What Exosporium Protein C Wants from an Antibody Fv

The target is exosporium protein C from Bacillales, or possibly one domain of it: MAIPFGVGTETTVLTLPVVTTQNLQPVKLDGFVQIQAVIPLGLLSYEYGVNLRIRRNGNLLLTETLRQGNSITLTLSFTQVSSIPISLVDNNSLLGTNTYTVTVEFFARSGAGVTITAQSRAINALTI

The starting antibody Fv, given as VH then VL, each numbered sequentially from its own first residue: VH: EVQLVESGGGLIQPGGSLRLSCAASGLTVSKYFMHWVRQAPGKGLEWVSVLYFTGKAHYADSVKGRFTISRNNSKNTLYLQMNSLRAEDTAIYYCARSQGEGFDSWGQGTLVTVSS VL: DIQMTQSPSSVSASVGDRVTITCRASQGIGKELAWYQQKPGKAPQLLIYAASNLQSGVPPRFSGSGSGTDFTLTITSLQPEDFASYYCQQYLNLSSITFGGGTKVEIK

None of the antibodies described here was ever made or tested; the structures are modelled and every effect on binding is a prediction.

1. What does the substitution VL N93V do? N93 sits in CDR-L3, where it makes only slight contact with target residues L43, S110 and G111. The mutant replaces a polar side chain with a small hydrophobic one.
Result: Predicted binding is essentially unchanged, and the starting design remains the current lead. V93 now rests against target L43, a sensible hydrophobic pairing, while VH K56 gains a hydrogen bond to target S71. Neither change registers as a clear gain, perhaps because this position contributes little to begin with.

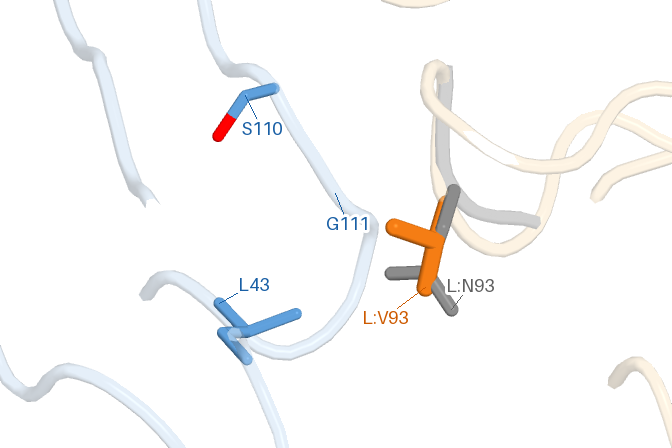
VL N93V, with the old side chain in gray, the new one in orange and target residues L43, S110 and G111 in blue. Here and below, any dashes link polar atoms that lie close in one sampled model; the text follows the consensus of the predictions, so the two can differ.

2. Can a smaller side chain serve at VH position 52? In the current lead, Y52 of CDR-H2 lies against target S45, E47 and S110. The substitution Y52T exchanges this large aromatic ring for a short, polar threonine.
Result: The modelled interface deteriorates sharply, and the lead stays as it is. The mutant is not placed on the target with any confidence, so there are no new contacts to interpret. Loss of the ring's contact area is a possible cause, but the model does not show it.

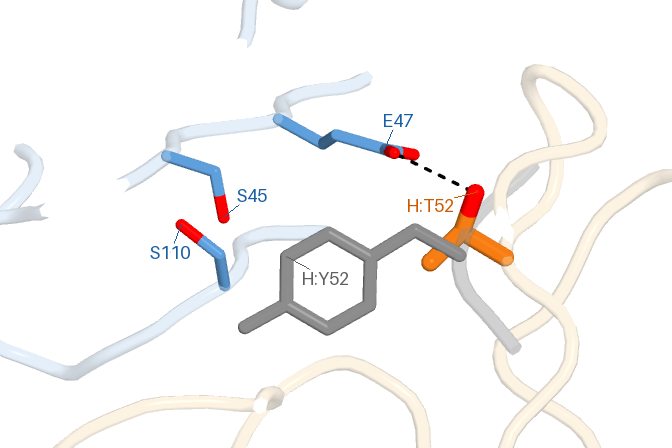
VH Y52T, shown with target residues S45, E47 and S110.

3. What if VH F33 becomes an acid? F33, in CDR-H1, packs against target E47, R109 and S110. The substitution F33E puts a negative charge where there was a hydrophobic ring, with one acidic and one basic target residue close by.
Result: This mutant is computed to be strongly unfavorable and is not carried forward. No reliable pose emerges, so any hoped-for pairing with R109 cannot be confirmed. A likely reason for the drop is that glutamate gives up the aromatic packing and brings its charge near target E47, which is also negative.

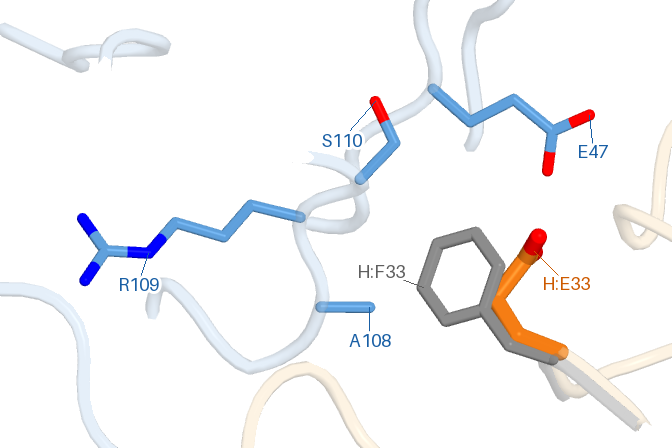
VH F33E, laid onto the earlier design's pose, with target residues E47, A108, R109 and S110.

4. How does the light chain respond to the paired substitutions VL E32L/L92K? E32, in CDR-L1, forms a salt bridge with target R109 and touches A112. L92, in CDR-L3, makes a backbone-to-backbone hydrogen bond with A112.
Result: Predicted binding is greatly reduced, and the current lead is retained. The model finds no dependable placement for the double mutant. Replacing E32 removes the partner of R109, while K92 adds a positive charge in the same region; either could plausibly hurt, and the pair does not reveal which matters more.

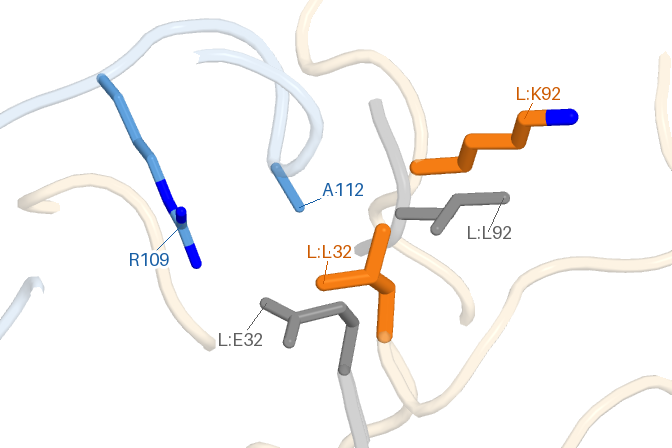
VL E32L/L92K, shown with target residues R109 and A112.

5. Does the charge on VH E101 matter? This CDR-H3 residue packs against target F5. The substitution E101Q keeps nearly the same size and shape but makes the side chain neutral.
Result: The modelled interface improves, and the mutant becomes the current lead. Q101 still packs against F5, so the contacts themselves do not account for the gain. One inference is that a neutral side chain is more at ease beside a hydrophobic phenylalanine than a charged one.

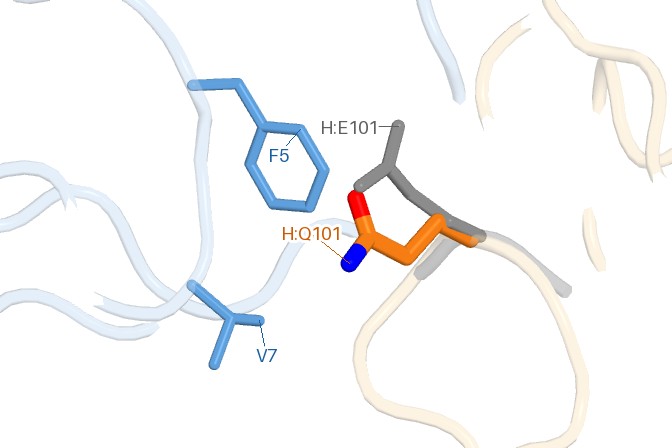
VH E101Q, shown with target residues F5 and V7.

6. Could an arginine replace the ring at VH position 53? F53, in CDR-H2, packs on target E47, Y48 and R67, and its backbone hydrogen-bonds to E47. The substitution F53R introduces a long, positively charged side chain between an acidic target residue and a basic one.
Result: Predicted binding falls heavily, so the lead with Q101 stands. R53 keeps the backbone hydrogen bond and gains a salt bridge with E47, yet it loses its contact with Y48 and lies close to R67, a like charge. The new salt bridge probably does not make up for that repulsion and the lost aromatic packing.

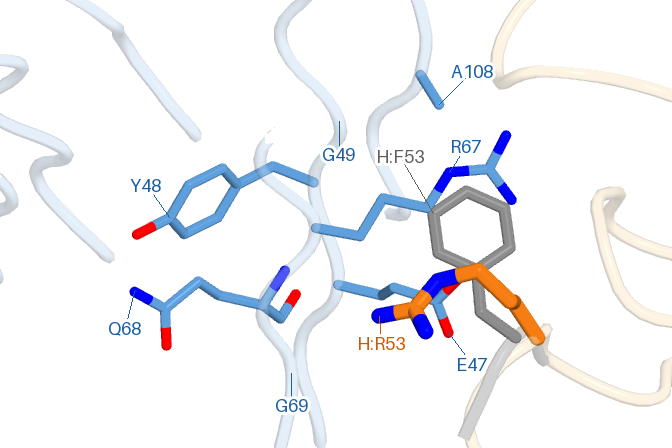
VH F53R, shown with target residues E47, Y48, G49, R67, Q68, G69 and A108.

7. What happens when VH position 52 has no side chain at all? In the current lead, Y52 packs on target E47 and S110. The substitution Y52G strips the residue back to its backbone.
Result: This mutant is computed to be favorable, and it replaces the current lead. G52 makes only faint contact with E47, while VH K56 now reaches N70. The contacts do not explain why glycine helps here when threonine, tried in an earlier lead, fared so badly; small size alone cannot be the answer.

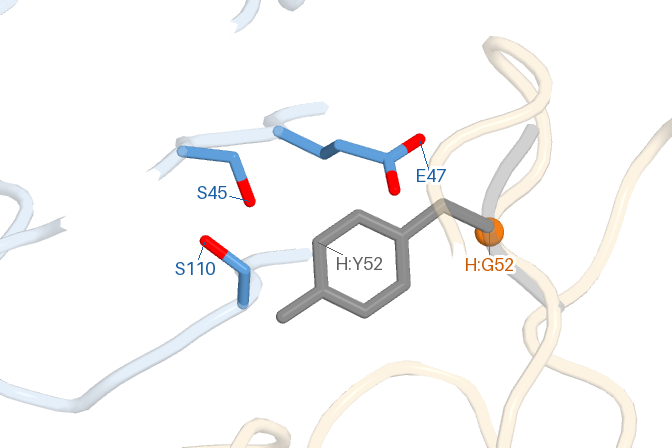
VH Y52G, shown with target residues S45, E47 and S110.

8. Is the side chain of VL L94 needed? L94, in CDR-L3, packs on target S110 and also shares a backbone-to-backbone hydrogen bond with it. The substitution L94G removes the side chain and leaves the backbone.
Result: The modelled interface deteriorates badly, and the lead carrying G52 and Q101 is kept. The backbone hydrogen bond to S110 survives, but the packing is gone. This suggests that the hydrogen bond is not enough by itself and that the leucine's bulk does useful work.

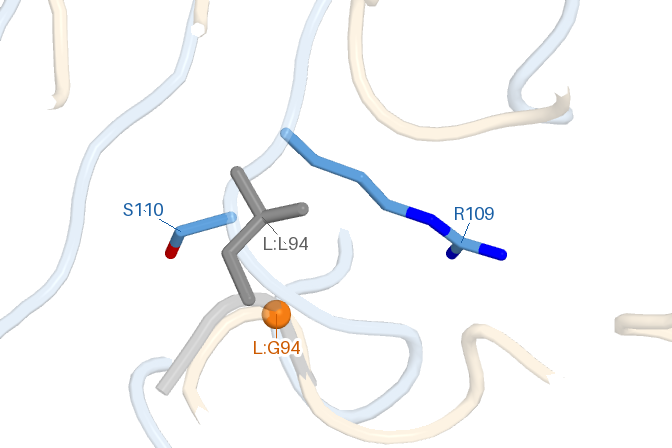
VL L94G, shown with target residues R109 and S110.

9. What do the joint substitutions VH K56N/Q99L bring? K56, in CDR-H2, packs on target E47, N70 and S71 and hydrogen-bonds to S71. Q99, in CDR-H3, packs on V7 and A108 and shares a backbone-to-backbone hydrogen bond with R109.
Result: Predicted binding is improved, and the double mutant is the new current lead. N56 packs on S45 and its side chain hydrogen-bonds to the backbone of N70. L99 keeps the R109 bond and adds F107 to its packing on V7 and A108. A hydrophobic leucine suits those three neighbors, but the two substitutions were never separated, so the credit stays shared.

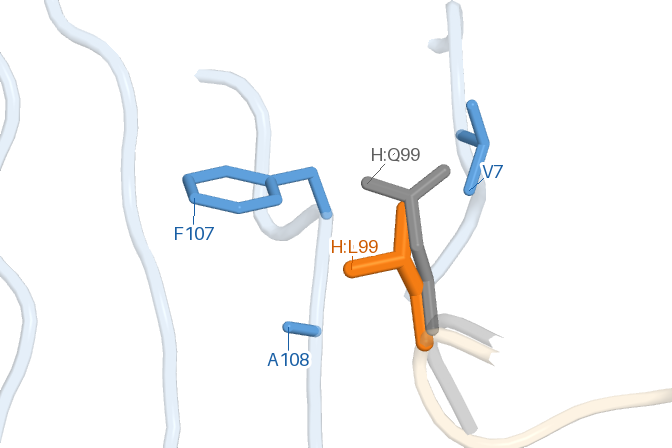
VH Q99L, shown with target residues V7, F107 and A108.

10. Would a large aromatic ring do more at VH position 31? K31, in CDR-H1, packs on target R67 even though both are positively charged. The substitution K31W removes the binder's charge and adds a broad ring.
Result: The change is computed to be neutral, and the current lead is not replaced. W31 packs on R67 much as lysine did. Relieving the like charges seems to matter little at this position.

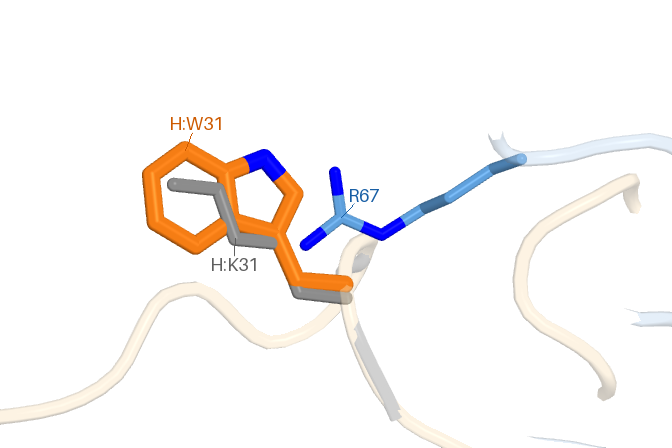
VH K31W, shown with target residue R67.

11. How do VH G100S and VL L94V behave together? G100, in CDR-H3, lightly grazes target F5 and R109. L94 packs on S110 and is joined to it by a backbone-to-backbone hydrogen bond.
Result: Predicted binding is sharply reduced, and the mutant is set aside. V94 preserves both interactions with S110. S100 packs on R109 and hydrogen-bonds to its backbone, and N56 gains a hydrogen bond to E47, but neighboring L99 loses its own backbone bond with R109. That loss may contribute, though the pair does not isolate either substitution.

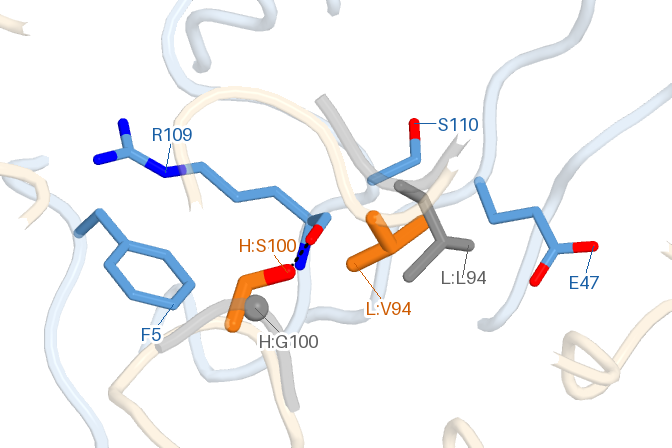
VL L94V/VH G100S, shown with target residues F5, E47, R109 and S110.

12. Does the shape of the side chain at VL position 92 matter? L92 is tied to target A112 by a backbone-to-backbone hydrogen bond. The substitution L92I swaps it for a hydrophobic residue of equal size, branched differently.
Result: Predicted binding is unchanged, and the lead keeps its leucine. I92 maintains the same hydrogen bond to A112. Since the recorded contact belongs to the backbone, a modest change of side chain would be expected to have little effect.

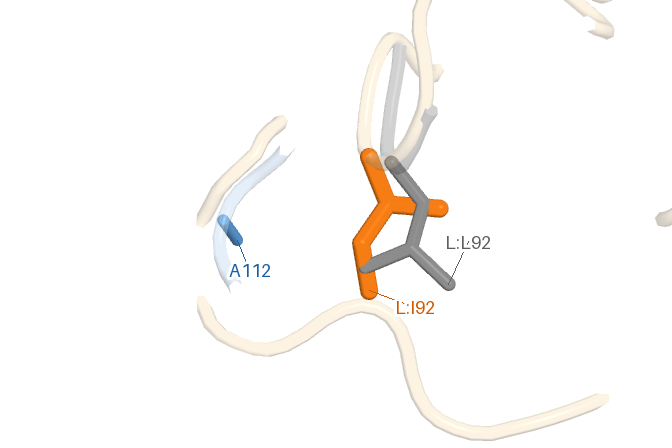
VL L92I, shown with target residue A112.

13. What if VH G100S is paired with VL L94T instead? As before, G100 makes only light contact with target F5 and R109, and L94 both packs on and backbone-bonds to S110. Threonine is smaller than leucine and polar.
Result: The mutant is computed to be strongly unfavorable, and the current lead holds. T94 keeps the packing and backbone bond and adds a side-chain hydrogen bond to the backbone of S110. S100 again binds the backbone of R109 while L99 loses its bond there. The added hydrogen bonds evidently do not rescue the model, but the cause remains unassigned between the two substitutions.

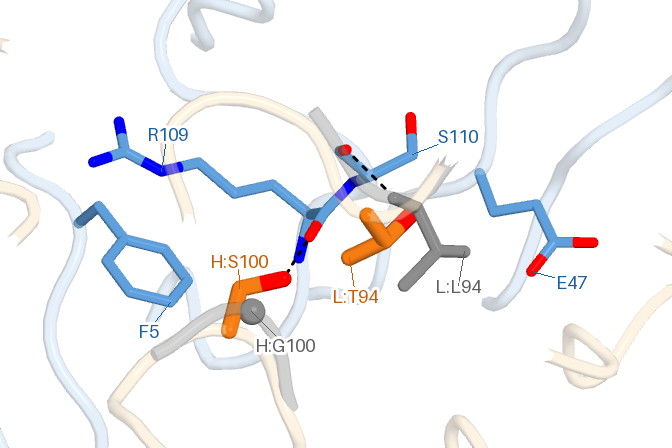
VL L94T/VH G100S, shown with target residues F5, E47, R109 and S110.

14. Is the hydrogen bond from VH H58 essential? H58, in CDR-H2, makes this bond to target S45. The substitution H58L puts a hydrophobic side chain in its place, one that cannot hydrogen-bond.
Result: Predicted binding stays about level, and H58 remains in the lead. L58 only grazes S45, but N56 gains a hydrogen bond to E47. That new bond may offset the lost one.

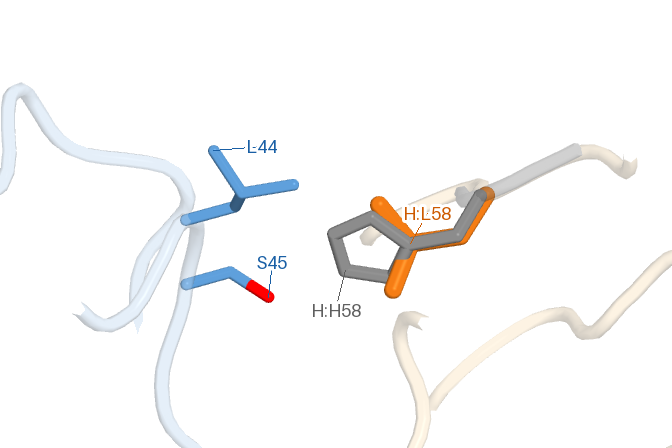
VH H58L, shown with target residues L44 and S45.

15. How does the lead take VH F33D together with VL L92W? F33 packs on target E47, R109 and S110, and L92 holds A112 through its backbone. One substitution brings in a short acid, the other a bulky ring.
Result: The modelled interface deteriorates severely, and neither substitution is kept. No trustworthy pose is produced. The loss of aromatic packing at position 33 is a reasonable suspect, since glutamate alone also failed there, but a contribution from W92 cannot be excluded.

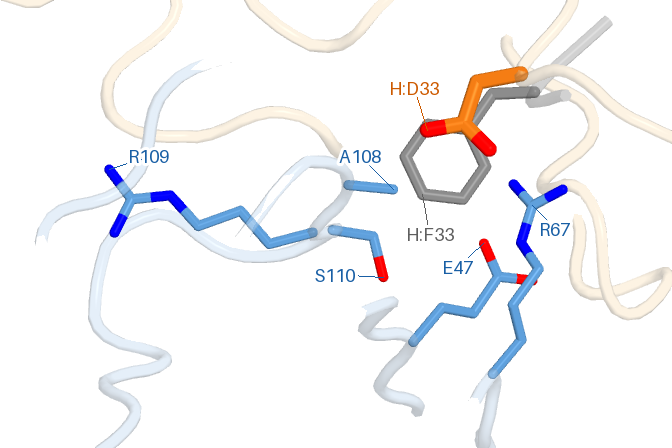
VH F33D, shown with target residues E47, R67, A108, R109 and S110.

16. Can VH K31Q and VL L92T be combined? K31 packs on target R67, and L92 has its backbone-to-backbone hydrogen bond with A112. Both replacements are polar and uncharged.
Result: Predicted binding is again unchanged, and the lead stays as it was. Q31 still packs on R67, and T92 retains the bond to A112. With the same contacts in place, a neutral outcome is unsurprising.

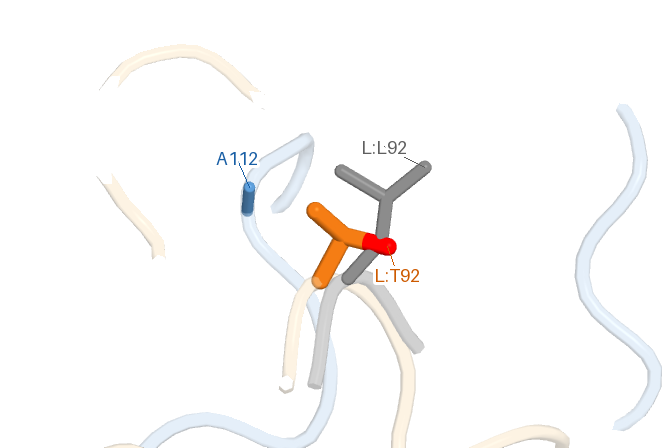
VL L92T, shown with target residue A112.

The best design overall is therefore the mutant that became the lead with K56N/Q99L. It carries VH Y52G/K56N/Q99L/E101Q on an unchanged VL, and its predicted binding is far better than that of the starting antibody: VH: EVQLVESGGGLIQPGGSLRLSCAASGLTVSKYFMHWVRQAPGKGLEWVSVLGFTGNAHYADSVKGRFTISRNNSKNTLYLQMNSLRAEDTAIYYCARSLGQGFDSWGQGTLVTVSS VL: DIQMTQSPSSVSASVGDRVTITCRASQGIGKELAWYQQKPGKAPQLLIYAASNLQSGVPPRFSGSGSGTDFTLTITSLQPEDFASYYCQQYLNLSSITFGGGTKVEIK

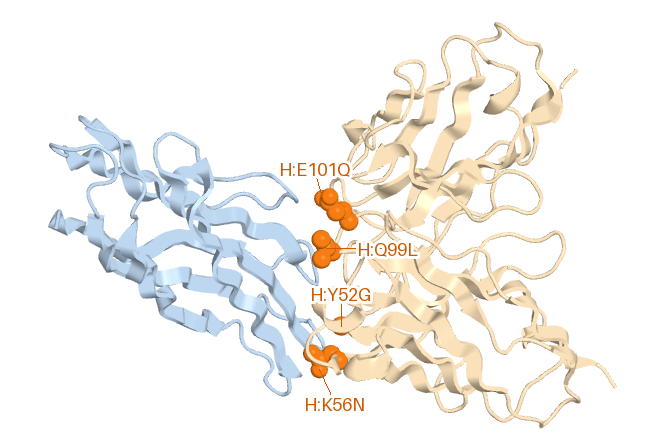
The whole final complex, with the target in pale blue, the binder in pale orange and the side chains that differ from the start as orange spheres.

What, then, does this target want from a binder? On the heavy chain, the predictions favor aromatic, uncharged side chains at 33 and 53. F33 packs on E47, R109 and S110, and acids there do poorly, although aspartate was tried only alongside another substitution. F53 packs near R67, where arginine is unfavorable despite its salt bridge with E47. T54 was never varied, but its hydrogen bonds to E47 make it worth keeping. In CDR-H3, a hydrophobic residue at 99 fits V7, F107 and A108, and a neutral one at 101 fits F5. Leucine at 99 was tested only together with asparagine at 56, so their separate worth is unknown. Position 52 favors glycine and not threonine, for reasons the contacts leave open.

On the light chain, the models favor keeping E32 opposite R109, though its loss was tested only in a pair. L94 should keep its bulk against S110: glycine does poorly, while valine and threonine remain unresolved because G100S accompanied both. That serine is itself best avoided until tested alone. Position 92 accepts isoleucine, and threonine in a neutral pair; lysine and tryptophan appear only in failed pairs and are risky choices. VH 31, VH 58 and VL 93 look tolerant, so they offer freedom more than gain. Above all, the predictions caution against putting a new charge into the packed center of this interface, and against assuming that an added hydrogen bond or salt bridge will repay lost packing.